# Mutations of a minibinder against a Streptomycetaceae alpha/beta fold hydrolase

The target, an alpha/beta fold hydrolase from Streptomycetaceae, had the sequence: MTSSGLVECGDGAVWAQDSGGDGPPLVLLHPGVGDSRIWDGLWDRLTARHRLVRYDVRGYGRSPEPAGSYSHVADLHAVLDRFGLDRVHLVGCSMGGGTALGFALRHPGRVASLVLACPGVPGYPWPDEPESDAEDERLVAAGDLAGLTAFGLREWAASGSDAAAVEQLRSAARA

The starting binder, of 65 residues, had the sequence: MPVTLDDGFPPYNLLEILRRNLDNATVRPVGDPDDGVVRAEVTIRDDDGELVTIPVVVVDRDALR

Predicted complex (target, then binder):
Amino acid sequence: MTSSGLVECGDGAVWAQDSGGDGPPLVLLHPGVGDSRIWDGLWDRLTARHRLVRYDVRGYGRSPEPAGSYSHVADLHAVLDRFGLDRVHLVGCSMGGGTALGFALRHPGRVASLVLACPGVPGYPWPDEPESDAEDERLVAAGDLAGLTAFGLREWAASGSDAAAVEQLRSAARA
Amino acid sequence: MPVTLDDGFPPYNLLEILRRNLDNATVRPVGDPDDGVVRAEVTIRDDDGELVTIPVVVVDRDALR
């Protein structure tokens, strides 16, 4: 059911995973630390009703180092095309939120909704202290995704998502 | 603004990324903003000139305290 492996992206590749199934597609974009495994908790709770896709950004986790310059937006586009996804919901944390927004600005017809988790104050420069920033991002991803999911579910319900899918996601977010 | 991070998409400035793209997009807040939560509709002009509206929820650490 779940499939994983390298997806070709221009002159490089990213490791990606697709839960499969017929549910609405939800694509999960990791922050600038760690890799797509930050989504493990949400993955197990959401696959009953959603098709989930995640990938490791080039040079993160299981994805090869980039050979030259590359585009985060172009890589996302390649992942969607490889899995046959036309219009998706994007969930992005920090760096992944920037990718989701950039993708929507470039390819708005491919995006059904955005949920963007920003671990800092908007407009405030991040300090050059990676250990502190990494811990904040881990706390957002590990402890605050329930709240993020709850807000995303309300936006999906407003867009016409069915009540059963909303209740499943609310139950996952409360755990 | 130091450019020591990935200049493509600095995560600390998501609202500034939206503001820089106002020629292609408009942002309409939905409801009242509160404690680190912004709900909005973003309307973007695609390459064919058509307007596409995307619901967006932005949350930061303060929203989840």

The site centred on a target strand, Ser113 to Ala117, and the loop following it. A helical patch bearing Leu101, Leu105 and Pro108 lay to one side, and another bearing Leu148, Phe151, Glu155 and Trp156 to the other. The binder's third strand paired with the target strand through backbone hydrogen bonds. All structures and effects on binding reported here came from computation, not experiment. Each mutant was made from the best design so far, the incumbent, and its mutations were carried forward only if it took that place.

(1) The first mutant combined Y12W and I54L. Binder Tyr12, in a loop, had no steady target contact, while Ile54, in the third strand, packed against the target's Pro108, Val111 and Ser113. According to the prediction, the pair made the binder worse at holding the target. The pose shifted, and although binder Arg61 gained a hydrogen bond to target Ser132, Trp12 found no partner and Leu54 touched Val111 and Leu114 instead. Losing Pro108 may have mattered, but neither mutation was tested alone.

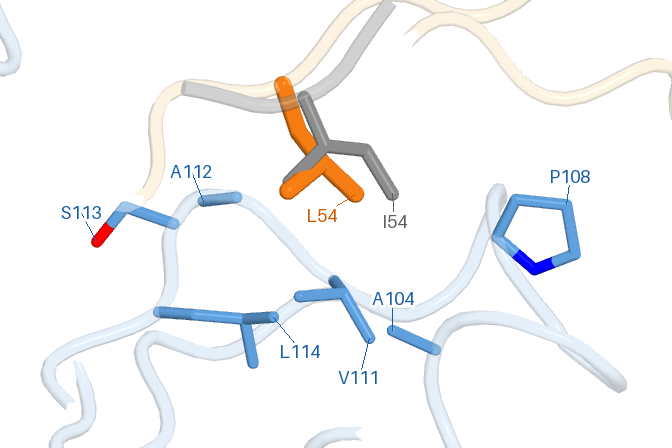
I54L near target Pro108, Val111, Ser113 and Leu114, with the old side chain gray, the new one orange and target residues blue. These views use one predicted model apiece and draw its polar contacts as dashes; the text counts only contacts that most of the models share.

(2) I17P altered a residue of the binder's first helix that had no steady target contact. Once it was made, the modelled interaction was roughly preserved. The pose shifted and Pro17 likewise stayed clear of the target. Proline often disrupts helices, but no cost was evident here.

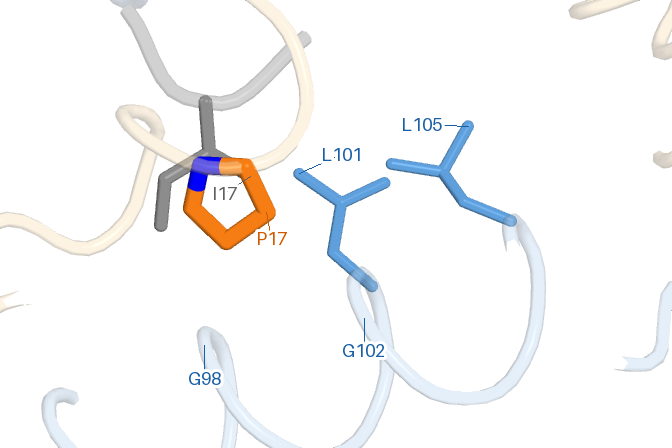
I17P near target Leu101 and Leu105, with the old binder laid onto the new pose.

(3) Y12H placed a smaller ring at the loop position where tyrosine lacked a steady partner. It yielded a binder expected to grip the target about as firmly as the incumbent. The pose moved, but histidine made no lasting contact either, which probably explained the indifference.

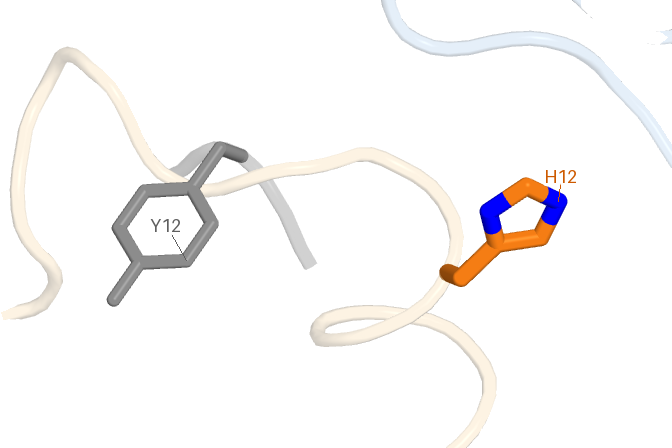
Y12H, with the old binder laid onto the new pose and no target residue close enough to draw.

(4) L14V shortened a first-helix side chain that did not steadily touch the target. Against the incumbent, the computed outcome was essentially flat for binding. In a shifted pose, Val14 packed against target Leu101 and Leu116, so new hydrophobic contact did not by itself ensure a gain.

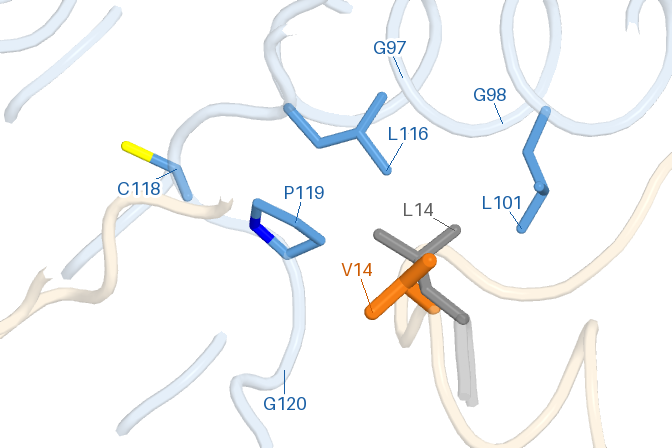
L14V beside target Leu101 and Leu116.

(5) V57T exchanged a methyl group for a hydroxyl in the third strand, where Val57 formed backbone hydrogen bonds with target Leu114 and Leu116. The prediction made this mutant better at holding the target, and it became the incumbent. Thr57 kept those bonds as the pose shifted; binder Val59 gained packing against target Gly152, while Arg61 lost its salt bridge to target Asp136. Threonine retains the beta branching that suits strands, and its polarity may have fitted better near Glu155, though no new hydrogen bond supported this.

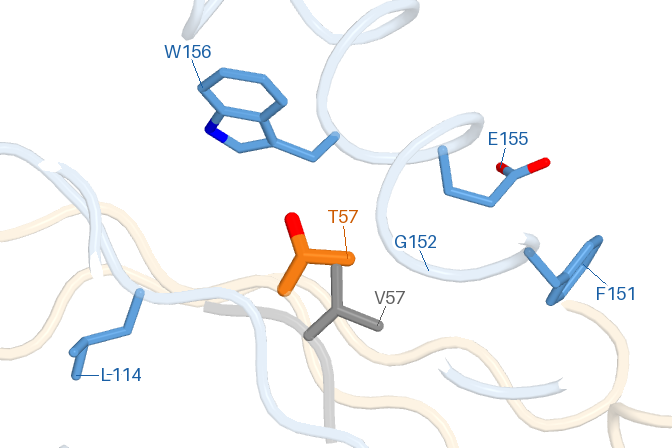
V57T among target Leu114, Phe151, Gly152, Glu155 and Trp156.

(6) D34I replaced an acidic loop residue, lacking steady target contact, with a hydrophobic one. With this change, the predicted interaction remained much as in the incumbent. Ile34 also stayed off the target, and new packing of binder Arg39 against target Ser159 brought no evident benefit.

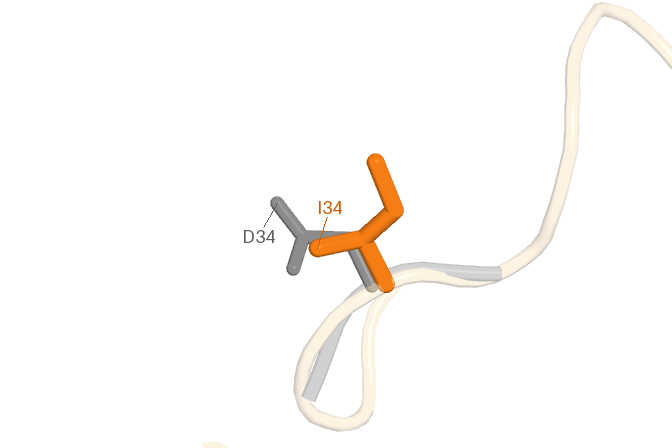
D34I, with no target residue close enough to draw.

(7) F9M put a flexible side chain in place of a loop aromatic that had no regular target partner. The resulting binder was modelled to grip about as firmly as the incumbent. The pose shifted, but Met9 also remained unengaged, suggesting that this position lay outside the interface.

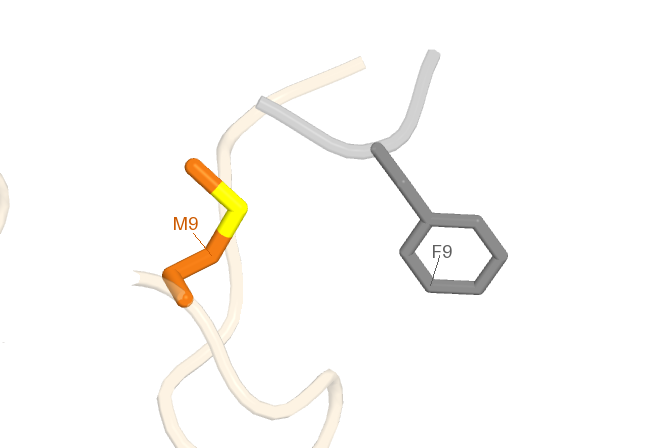
F9M, with the old binder laid onto the new pose and no target residue within drawing range.

(8) N21L made a polar first-helix residue hydrophobic; the asparagine had no steady target contact. The computed effect on binding was about neutral. Leu21 reached target Leu101 and Leu105 in a shifted pose, a chemically reasonable match, and the contacts did not explain why it earned nothing.

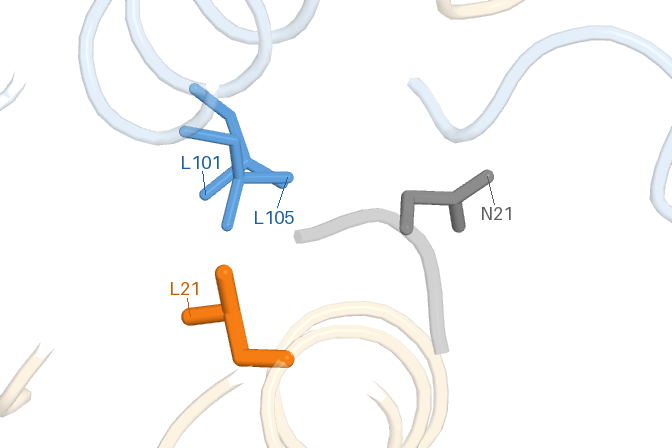
N21L beside target Leu101 and Leu105.

(9) D34I returned together with V58A. Asp34 was away from the interface, whereas Val58, in the third strand, packed against target Leu116 and Pro119. According to the prediction, the mutant held the target better, and both mutations entered the incumbent. Ile34 made no steady contact and Ala58 only grazed Leu116, but binder Leu22 now met target Leu101, and Thr57 met Glu155 and Trp156. Since D34I alone had been neutral, V58A was the likelier cause, perhaps because a smaller side chain let its neighbours settle closer.

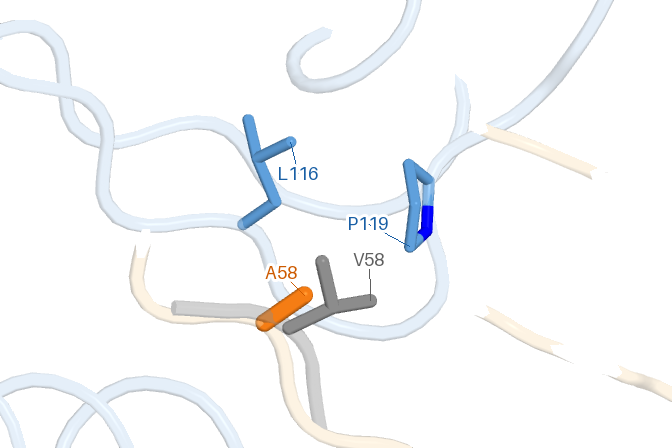
V58A beside target Leu116 and Pro119.

(10) I54K introduced a positive charge where isoleucine packed against target Pro108, Val111, Ser113 and Leu114. Once it was made, the predicted interaction was severely undermined. In a shifted pose, Lys54 touched Pro108 and Val111 and hydrogen-bonded to their backbone, but lost Ser113 and Leu114 and approached target Arg87. Charge repulsion and reduced packing probably outweighed the new bonds.

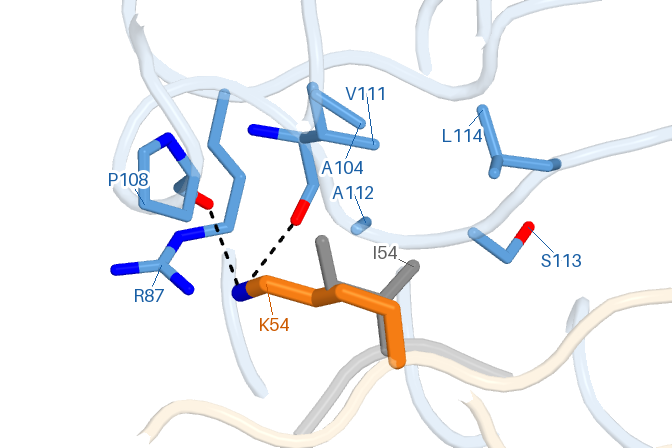
I54K among target Arg87, Pro108, Val111, Ser113 and Leu114.

(11) V59I and D60P altered the end of the third strand. Val59 bonded to the backbone of target Leu116 and Cys118 and packed against Ala117, Leu148, Phe151 and Gly152; Asp60, in the following loop, brushed Cys118 and Leu148. The pair yielded a binder expected to grip far less firmly than the incumbent. The pose was different: Ile59 kept the backbone bonds but packed only against Val115, and Pro60 had no steady contact. Either added bulk or proline's constrained backbone could have been responsible.

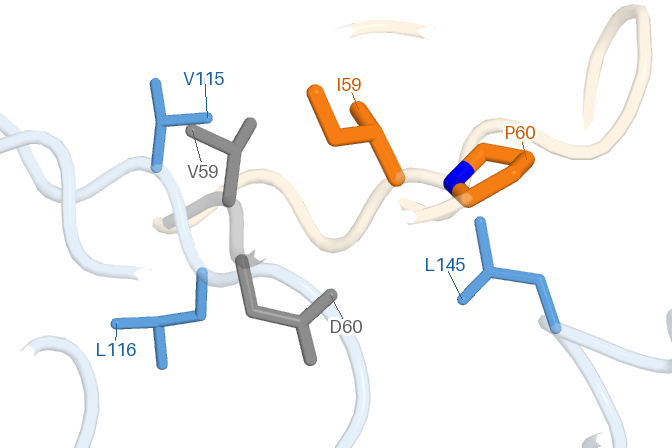
V59I and D60P near target Val115, Leu116 and Leu145, with the old binder laid onto the new pose.

(12) Y12I removed the loop tyrosine, which by then lightly touched target Cys118 and Pro119. Relative to the incumbent, the computed outcome was roughly flat. Ile12 made no steady contact, so the tyrosine's marginal touch had apparently contributed little.

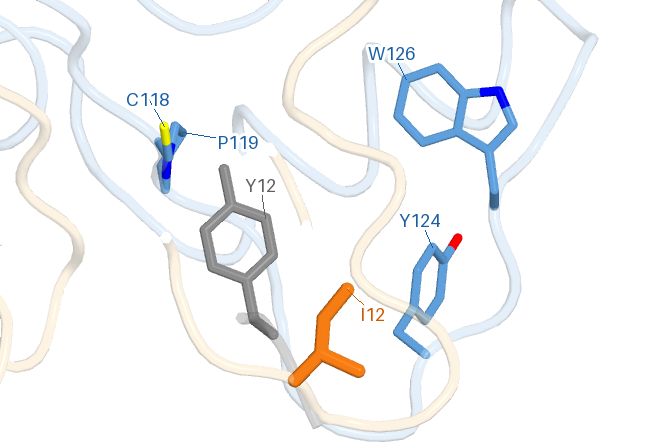
Y12I near target Cys118, Pro119, Tyr124 and Trp126.

(13) V56W and T57H enlarged adjacent third-strand residues. Val56 packed against target Leu114 and Leu116, while Thr57 bonded to their backbone and packed against Glu155 and Trp156. The prediction made this mutant much worse at holding the target. In a different pose, His57 retained the backbone bonds but lost the packing, and Trp56 touched only Leu114. The rings were probably too large for the paired strands' surroundings, although their separate effects were unknown.

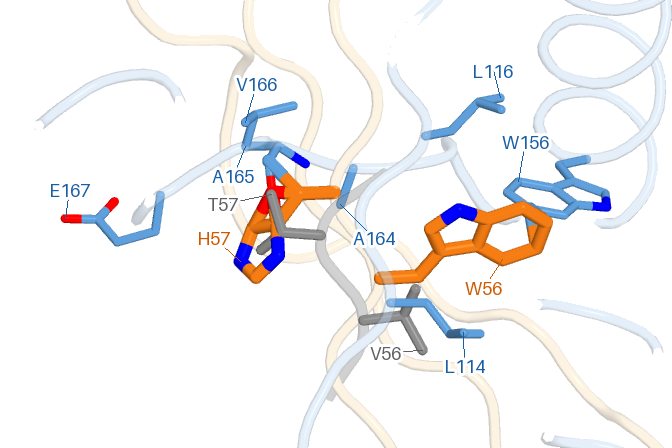
V56W and T57H near target Leu114, Leu116 and Trp156, with the old binder laid onto the new pose.

(14) D23P changed a loop residue just beyond the first helix, where aspartate scarcely touched target Leu105. With proline in place, the modelled interaction was strengthened, and this mutant became the incumbent. Pro23 packed against Leu105, and binder Tyr12 and Ile17 both gained packing against target Pro119. A nonpolar ring plausibly suited the leucine better than a carboxylate, and may also have steadied the loop.

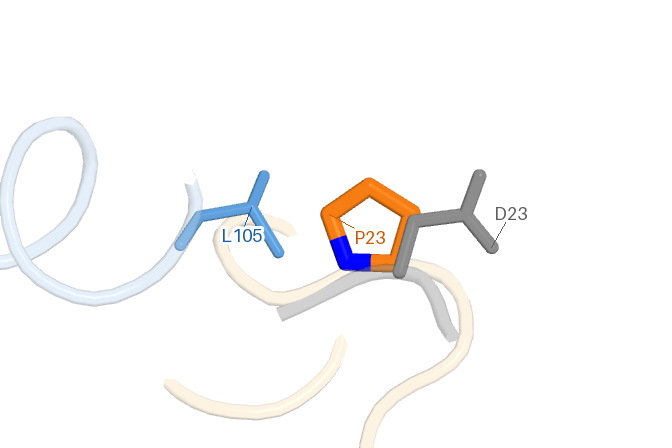
D23P beside target Leu105.

(15) I17L moved the branch point of a helix side chain that now packed against target Pro119 and Val121. It gave a binder predicted to grip about as firmly as the incumbent. Leu17 kept only Pro119, which Tyr12 lost, while binder Leu22 gained target Leu105, Arg39 gained Ser159 and Pro55 gained Ser161. These gains and losses may have cancelled.

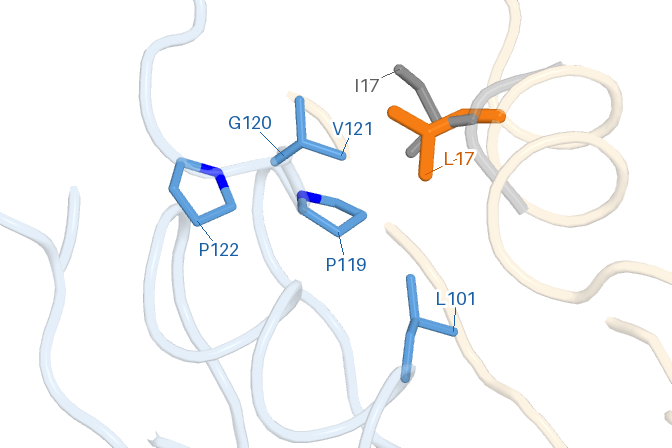
I17L near target Leu101, Pro119 and Val121.

(16) N21V was combined with R39K. Asn21 now packed against target Leu101, and Arg39, in the second strand, formed a salt bridge and a hydrogen bond to the backbone of target Glu155. The computed outcome was negative for binding. Lys39 kept both links and packed against Glu155 and Ser159, Val21 added Val121, and binder Leu22 gained Leu105. However, Ile17 lost Pro119 and Pro23 lost Leu105. Those losses may explain the decline, which could not be assigned to either mutation.

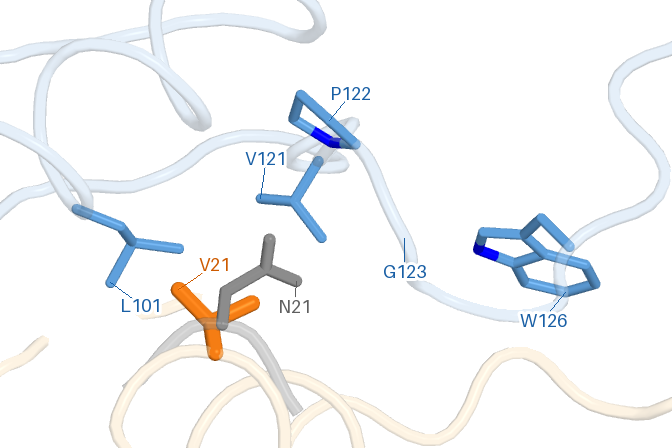
N21V near target Leu101, Val121 and Trp126.

The best design was mutant 14, carrying D23P, D34I, V57T and V58A. It was predicted, with a confidently modelled interface, to bind far better than the start.

Its sequence was: MPVTLDDGFPPYNLLEILRRNLPNATVRPVGDPIDGVVRAEVTIRDDDGELVTIPVTAVDRDALR

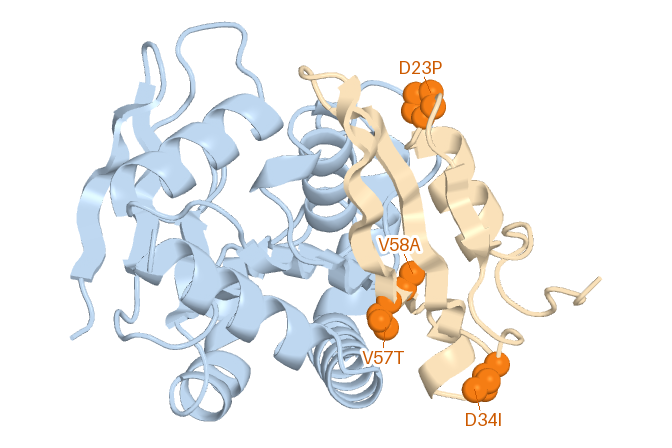
The final complex, with the target pale blue, the binder pale orange and side chains differing from the start as orange spheres.

Overall, the predictions favored a binder strand paired with the backbone of target Leu114, Leu116 and Cys118 and lined with compact side chains: isoleucine at binder position 54 against Pro108 and Val111, valine at 56 and 59, threonine at 57 and alanine at 58. Proline at 23 suited target Leu105. In the best model, binder Leu18 and Leu22 covered Leu101, Ile17 met Pro119, and Arg39 paired with Glu155. Positions 9, 12 and 34 appeared tolerant, and extra hydrophobic contact at 14 or 21 brought no gain. The predictions weighed most heavily against a positive charge at 54, near target Arg87, and against the paired mutations that put large rings at 56 and 57 or isoleucine and proline at 59 and 60.